Fitting a minibinder to sarcosine oxidase subunit gamma

This site on sarcosine oxidase subunit gamma from Nocardioidaceae mixes arginines and histidines with small aliphatic side chains and a phenylalanine ring. A binder has to cover the nonpolar surface without leaving the neighboring polar groups cut off from both water and hydrogen-bond partners. All structures and binding outcomes here are computed, not measured, and may be mistaken.

The target sequence is: MTADVLALRRSPLHGTGFGLAAPGLTMAEEPFRSLVEVRSPAAPAGELVWRLGPDWWLVDGPPAPVVALEVPLAGELRAAGGVATDVSAHRTTLVLTGPHAATLIAHGCPIDLSIVPVGGCVQGTLAGAQVALGRTGPDSLRVYVRAAFARHLATWLSDAATPYVE

The starting 72-residue minibinder is: MSKLEELVEKPGSFAIYFKEDFEEFQKKYGKPPSGYPSDTLIKKASEKLDDGSVEPEYDPKTKEVIIFLDNN

Structure prediction before any mutation:
Amino acid sequence: MTADVLALRRSPLHGTGFGLAAPGLTMAEEPFRSLVEVRSPAAPAGELVWRLGPDWWLVDGPPAPVVALEVPLAGELRAAGGVATDVSAHRTTLVLTGPHAATLIAHGCPIDLSIVPVGGCVQGTLAGAQVALGRTGPDSLRVYVRAAFARHLATWLSDAATPYVE
Amino acid sequence: MSKLEELVEKPGSFAIYFKEDFEEFQKKYGKPPSGYPSDTLIKKASEKLDDGSVEPEYDPKTKEVIIFLDNN
Repeated sequence: MTADVLALRRSPLHGTGFGLAAPGLTMAEEPFRSLVEVRSPAAPAGELVWRLGPDWWLVDGPPAPVVALEVPLAGELRAAGGVATDVSAHRTTLVLTGPHAATLIAHGCPIDLSIVPVGGCVQGTLAGAQVALGRTGPDSLRVYVRAAFARHLATWLSDAATPYVE
Repeated sequence: MSKLEELVEKPGSFAIYFKEDFEEFQKKYGKPPSGYPSDTLIKKASEKLDDGSVEPEYDPKTKEVIIFLDNN
């Protein structure tokens, strides 16, 4: 019996040691999130749903098999003419929390994060890497970065976080 | 055993990228992405290796065996 190839998966930050747990700032990768891109005039169902633009949504779910998220969404959307696409492999997720999280991001992001409400999401650049930034709380942000850029971004974040670990 | 499983069991460097993202990184930073990021598109890579529509490539700059997938 051939071993399950999904057991061979590695996150884009595998082996980097990325992470921080300090007063006022926590940073961590949440690898292998189930990410489904939805094209629909109405918001899809889900616990964590981001509006990326007109008729354009990102659904973020736990690391369970993405078919458990994608198939029910596609079924719900078919009558409305919507489309759901598994994009889990395109990006990894970085989570920053604490009173310094937005200030840290602001050093590398020209977008004024103060205009992004809780539940809101914007697309832009962070340290030169294209990202989606979702705000889950006043001091809680999720950063969705393309896999090829993830290690570059993680290095930048670790360097930018130096004042908070000293 | 799948071709991907055989590659993983061999000593050496191994990675999966979307080709357009890899090339964009190189254009932007003047070097390939560093390290061994394996992406999470393992099932698609395994299927394409096994049916022969994709072949592993050796990148002499990174000294890695890389599987490139299309961004679609």

Each trial changes the best design so far, initially this one, and is compared with it. Residues belong to the binder unless marked as the target's.

Trial 1 puts lysine in place of Glu24 and glutamate in place of Leu41, giving a far poorer predicted binder. Glu24 forms a salt bridge with target Arg146 and rests on target Phe149, while Leu41 meets target Ala89. Lysine probably turns attraction into repulsion, but the variant has no reliable modelled pose, so its contacts are unknown.

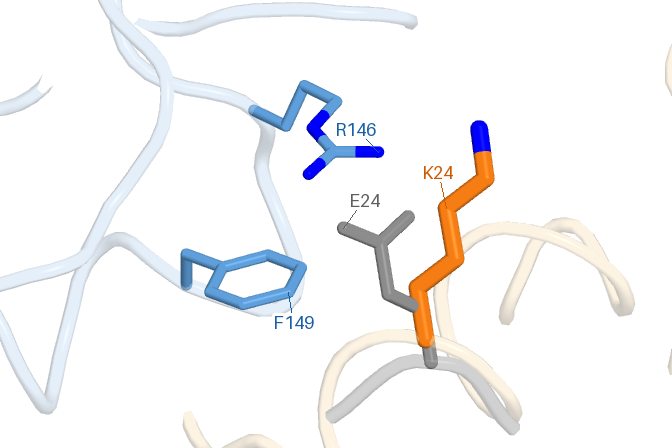
Lysine (orange) in place of Glu24 (gray), overlaid on the earlier pose beside target Arg146 and Phe149 (blue). Only one of the repeated predictions is pictured each time, with dashes for its possible hydrogen bonds; the text counts only contacts that most of the models share.

Trial 2, with valine in place of Pro33 and tyrosine in place of Thr40, is expected to hurt greatly. Pro33 only grazes target Ala148, whereas Thr40 hydrogen-bonds to the target backbone at Ser88 and Ala89. A large ring may not fit so close to the main chain.

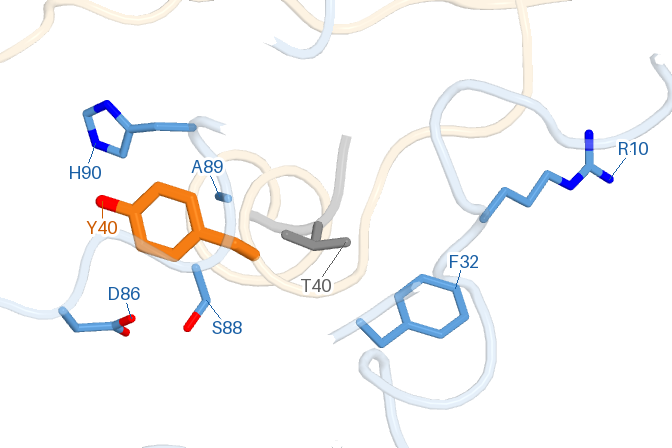
Tyrosine in place of Thr40, overlaid on the earlier pose near target Ser88 and Ala89.

In trial 3, arginine goes in place of both Asp21 and Ile42, and predicted binding is much poorer. Asp21 pairs with target Arg146, and Ile42 lies against target Val5 and Arg9. Each change would put a positive charge beside a target arginine, so either could be responsible.

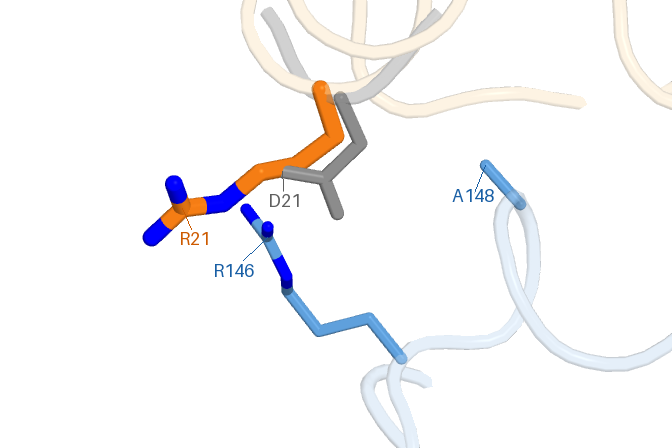
Arginine in place of Asp21, overlaid on the earlier pose near target Arg146.

Trial 4 uses aspartate in place of Glu5 and isoleucine in place of Leu41, a pair expected to hurt badly. Glu5 lies along target Thr2, Ala3 and Val5 and hydrogen-bonds to that alanine's backbone. A shorter acid might not reach, and isoleucine's branching could alter the fit at target Ala89.

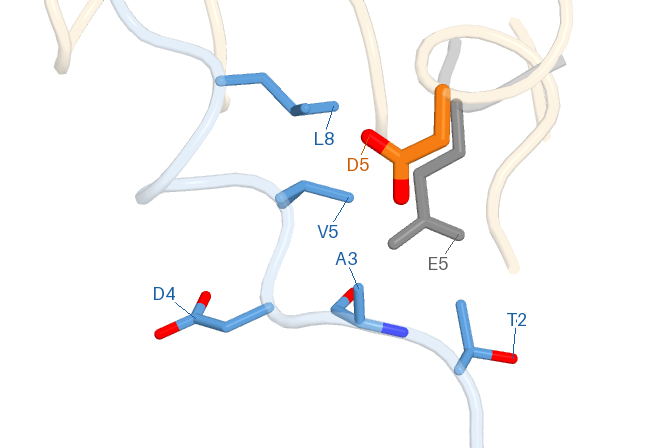
Aspartate in place of Glu5, overlaid on the earlier pose near target Thr2, Ala3 and Val5.

Threonine in place of Phe18 and lysine in place of Thr40 make trial 5 a poorer predicted binder. Phe18 covers target Ala89 and His90, right beside Thr40's contacts. Threonine offers less covering surface, and a long, charged lysine may suit position 40 poorly.

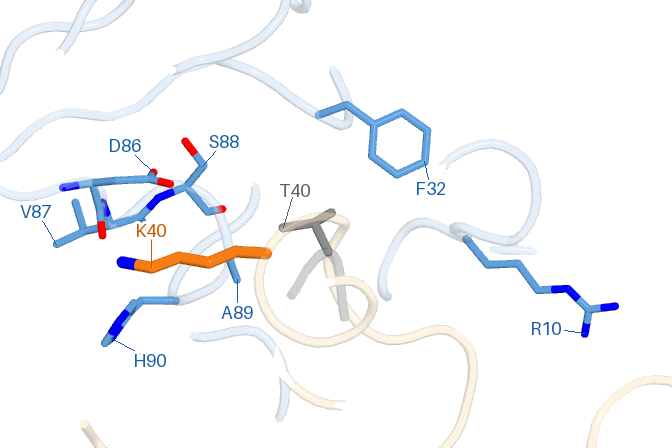
Lysine in place of Thr40, overlaid on the earlier pose near target Ala89 and His90.

Trial 6 has phenylalanine in place of Glu5 and glutamate in place of Tyr29, and is a much poorer predicted binder. Tyr29 sits against target Phe149 and His152, hydrogen-bonding to the histidine. Glutamate lacks its ring, and phenylalanine's side chain cannot form Glu5's hydrogen bond, so both losses may count.

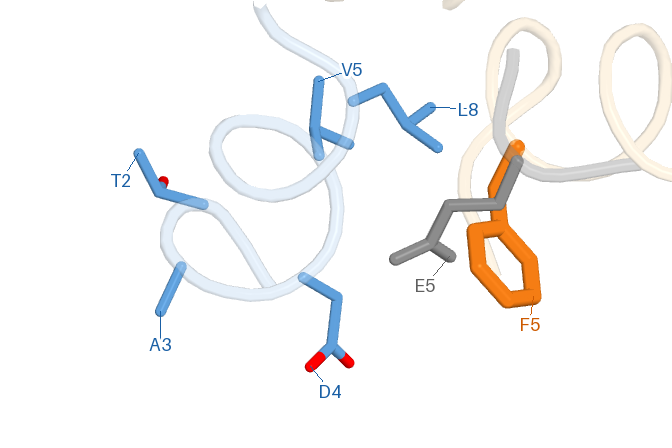
Phenylalanine in place of Glu5, near target Ala3, Val5 and Leu8.

For trial 7, arginine in place of Phe18 and aspartate in place of Thr40 are expected to hurt severely. Both original residues touch target Ala89. Charged groups are costly to strip of water, and an alanine methyl presumably offers little in return.

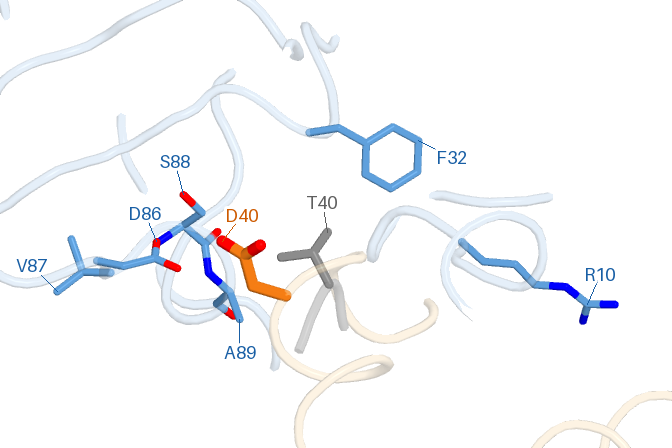
Aspartate in place of Thr40, overlaid on the earlier pose near target Asp86 and Ala89.

Trial 8 combines histidine in place of Phe25 with lysine in place of Thr40, producing a far poorer predicted binder. Phe25 leans on target Phe149 and His152. A smaller, more polar ring may cover them less well, though its effect cannot be separated from the lysine's.

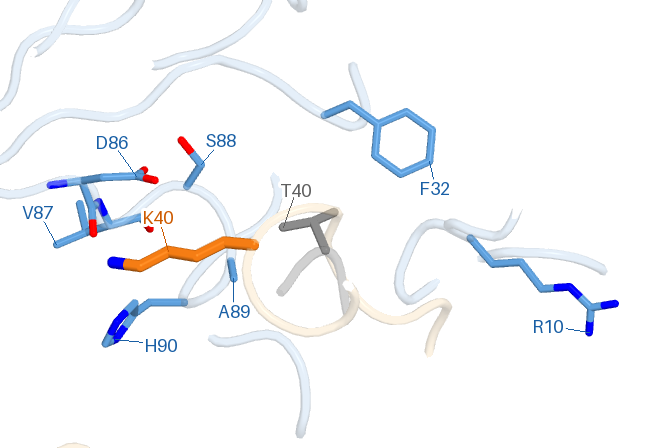
Lysine in place of Thr40, overlaid on the earlier pose near target Ser88 and Ala89.

With leucine in place of Phe18 and alanine in place of Tyr29, trial 9 is a much poorer predicted binder. The changes remove the rings that meet target His90, Phe149 and His152. Both replacements are nonpolar, which suggests that size and shape matter as well as hydrophobicity.

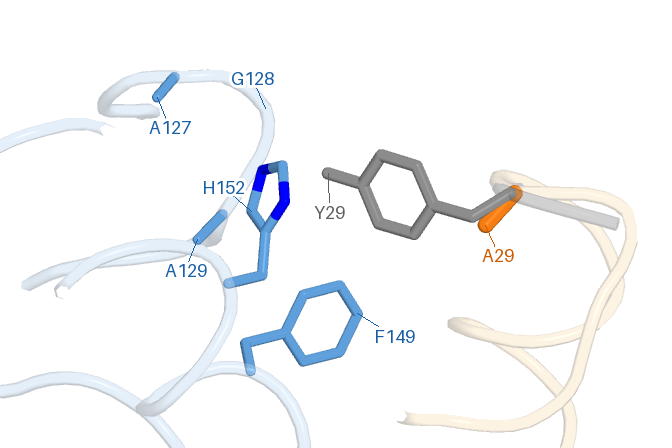
Alanine in place of Tyr29, near target Phe149 and His152.

Trial 10 puts alanine in place of Asp21 and isoleucine in place of Phe25, which is expected to hurt a great deal. Alanine cannot form the salt bridge to target Arg146, and branched isoleucine probably matches target Phe149 and His152 less well than a flat ring does.

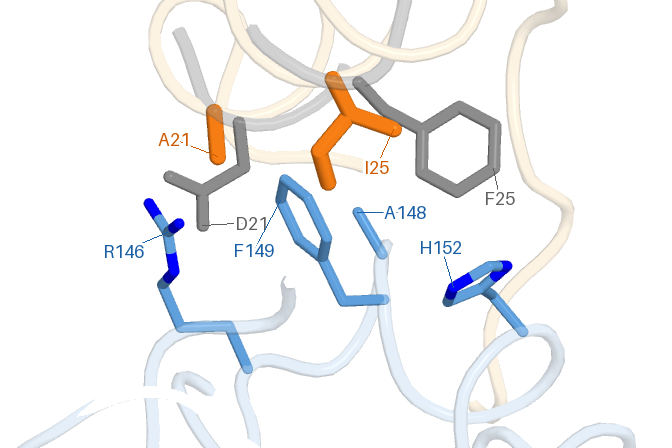
Isoleucine in place of Phe25 and alanine in place of Asp21, overlaid on the earlier pose near target Arg146 and Phe149.

In trial 11, aspartate in place of Thr40 and lysine in place of Ser46 give a far poorer predicted binder. The original small, neutral residues touch target Ala89 and Val5, respectively. Bringing charge against these nonpolar groups is a plausible cause.

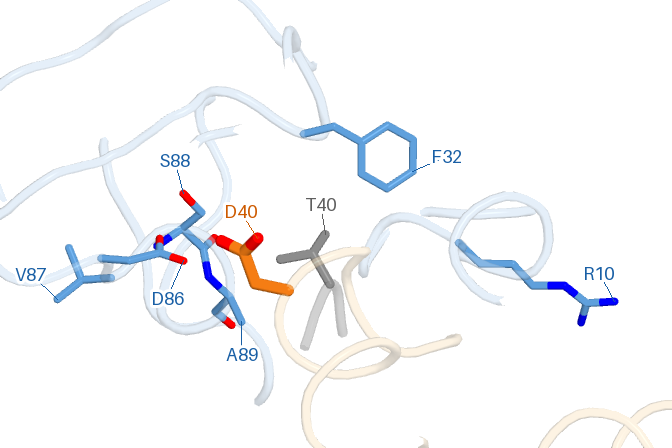
Aspartate in place of Thr40, overlaid on the earlier pose near target Ser88 and Ala89.

Trial 12 takes glutamate in place of Asp21 and histidine in place of Phe22, and is expected to hurt. Glutamate keeps the charge, but its extra length may misalign the bridge to target Arg146. Phe22 has no consistent target contact, so any effect there may act through the binder's own fold.

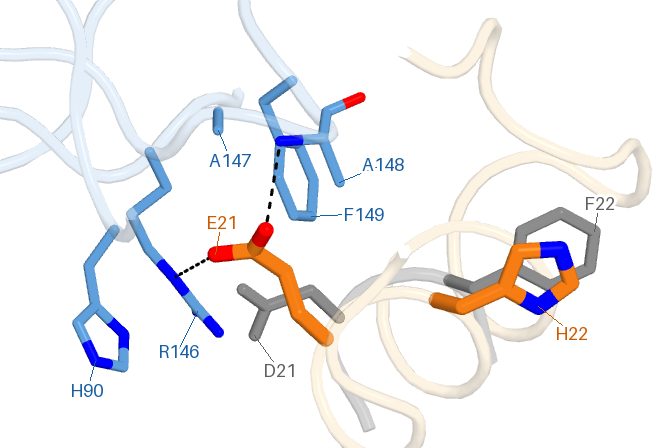
Glutamate in place of Asp21 and histidine in place of Phe22, with target His90 and Arg146.

Phenylalanine in place of Glu5 and isoleucine in place of Phe22 make trial 13 a poorer predicted binder. Losing Glu5's hydrogen bond to target Ala3 could contribute, while the contacts say nothing about position 22.

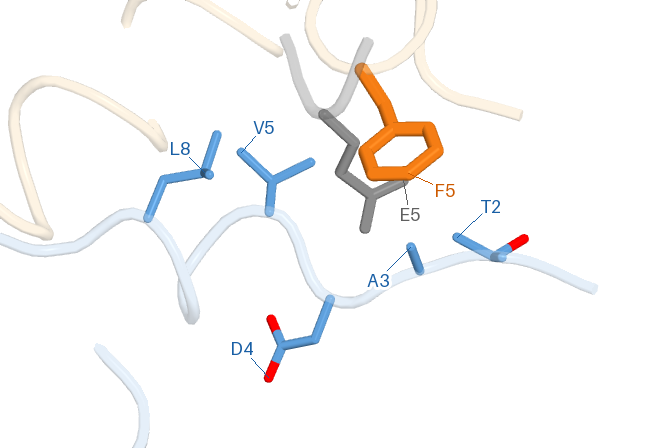
Phenylalanine in place of Glu5, beside target Thr2, Ala3 and Val5.

Trial 14 sets tyrosine in place of Asp21 and aspartate in place of Glu24, and predicted binding is far poorer. Both original acids engage target Arg146. Removing one and shortening the other probably loosens their hold on it.

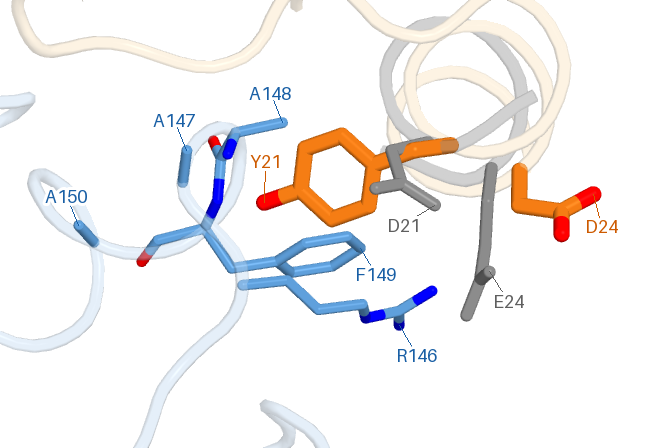
Tyrosine in place of Asp21 and aspartate in place of Glu24, overlaid on the earlier pose near target Arg146.

Trial 15, with phenylalanine in place of Tyr29 and lysine in place of Pro37, is a better predicted binder than the starting design and becomes the best design so far. None of the earlier variants can be placed reliably on the target, so their explanations rest on the old contacts. This one can. Phe29 gives up the hydrogen bond but stays against target Phe149 and His152 and also reaches target Gly128. Alongside the glutamate and alanine variants, this suggests that the ring matters more than the hydroxyl.

Pro37 only brushes target Pro12, and Lys37 has no steady partner at this stage, but neighboring Tyr36 now meets target Pro12 and Ala147. Removing proline may let the loop settle differently. Either change could supply the gain, and both are carried forward.

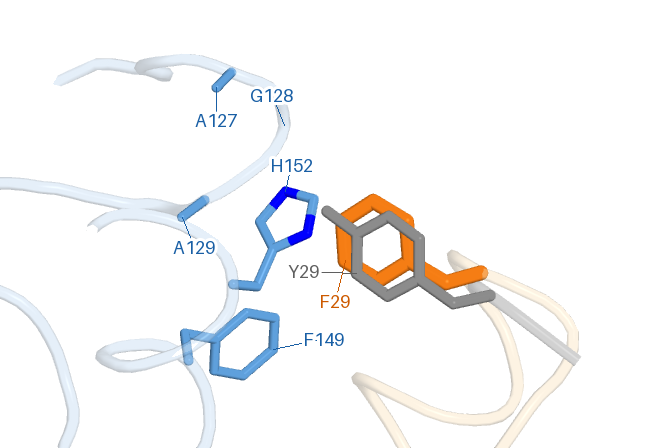
Phenylalanine in place of Tyr29, near target Gly128, Phe149 and His152.

Trial 16 puts glutamate in place of both Asp21 and Leu41, which is expected to hurt, so neither change is kept. No dependable pose emerges. The longer acid may again pair less well with target Arg146, and position 41 would bring a charge to target Ala89.

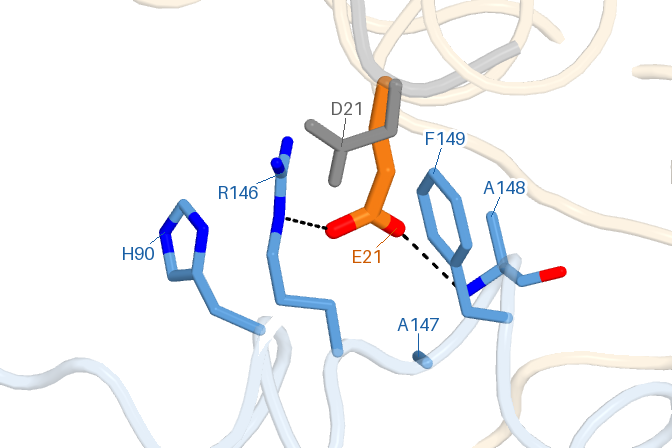
Glutamate in place of Asp21, near target Arg146 and Phe149.

In trial 17, serine in place of both Asp39 and Leu41 is expected to help greatly, and both changes are kept. Asp39 lies against target Arg9 and Leu41 against target Ala89. Their replacements touch only lightly, Ser39 at target Val5, Leu6 and Arg9, and Ser41 at target Ala89. The binder shifts, however: Pro11 and Phe14 take over from Val8 on target Leu8, and Phe25 gains target Ala148. The smaller side chains may allow a better seating overall, though neither serine can be credited alone.

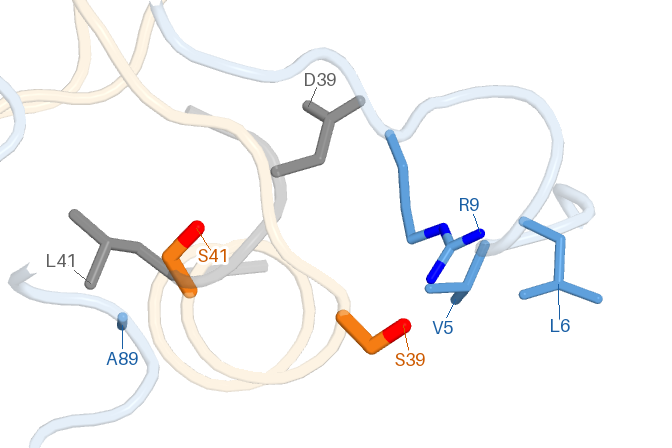
Serine in place of Asp39 and Leu41, with the old binder overlaid on the new pose near target Arg9 and Ala89.

The best design overall comes from trial 17 and carries Phe29, Lys37, Ser39 and Ser41. It is a far better predicted binder than the start, with a confidently modelled interface.

Its sequence is: MSKLEELVEKPGSFAIYFKEDFEEFQKKFGKPPSGYKSSTSIKKASEKLDDGSVEPEYDPKTKEVIIFLDNN

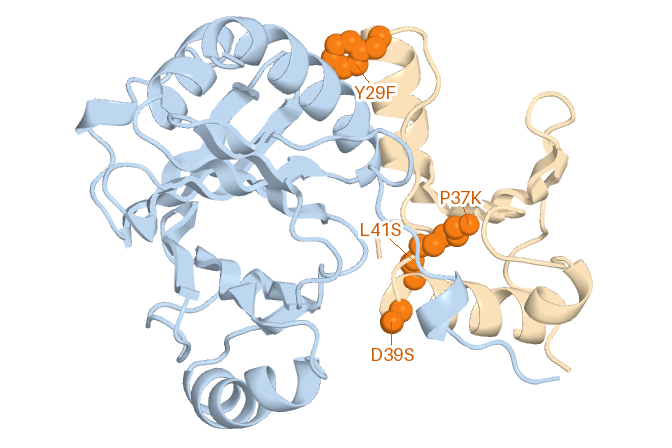
The final complex, with the target pale blue, the binder pale orange and side chains that differ from the start as orange spheres.

For this target, the predictions favor aspartate at 21 and glutamate at 24 around target Arg146, phenylalanines at 25 and 29 against target Phe149 and His152, and another at 18 over target Ala89 and His90. They also favor keeping compact, neutral Thr40 on target Ala89, although its starting hydrogen bonds are absent from the final model. Near the target's N terminus, Glu5 hydrogen-bonds to the backbone while nonpolar Pro11, Phe14 and Ile42 gather around target Leu8.

The binder's loop adds a further grip in the final model. Pro32, Pro33 and Ser34 hydrogen-bond with target Arg151, the prolines through their backbones. Tyr36 lies among target Pro12, Phe32 and Ala147, and Lys37 pairs backbone to backbone with target Arg10.

The predictions favor small serines together at 39 and 41, and argue against positive charge facing target Arg146, resized acids, lost interface rings, and bulk or charge at 40. Because every trial changes two residues, each single-position preference remains an inference.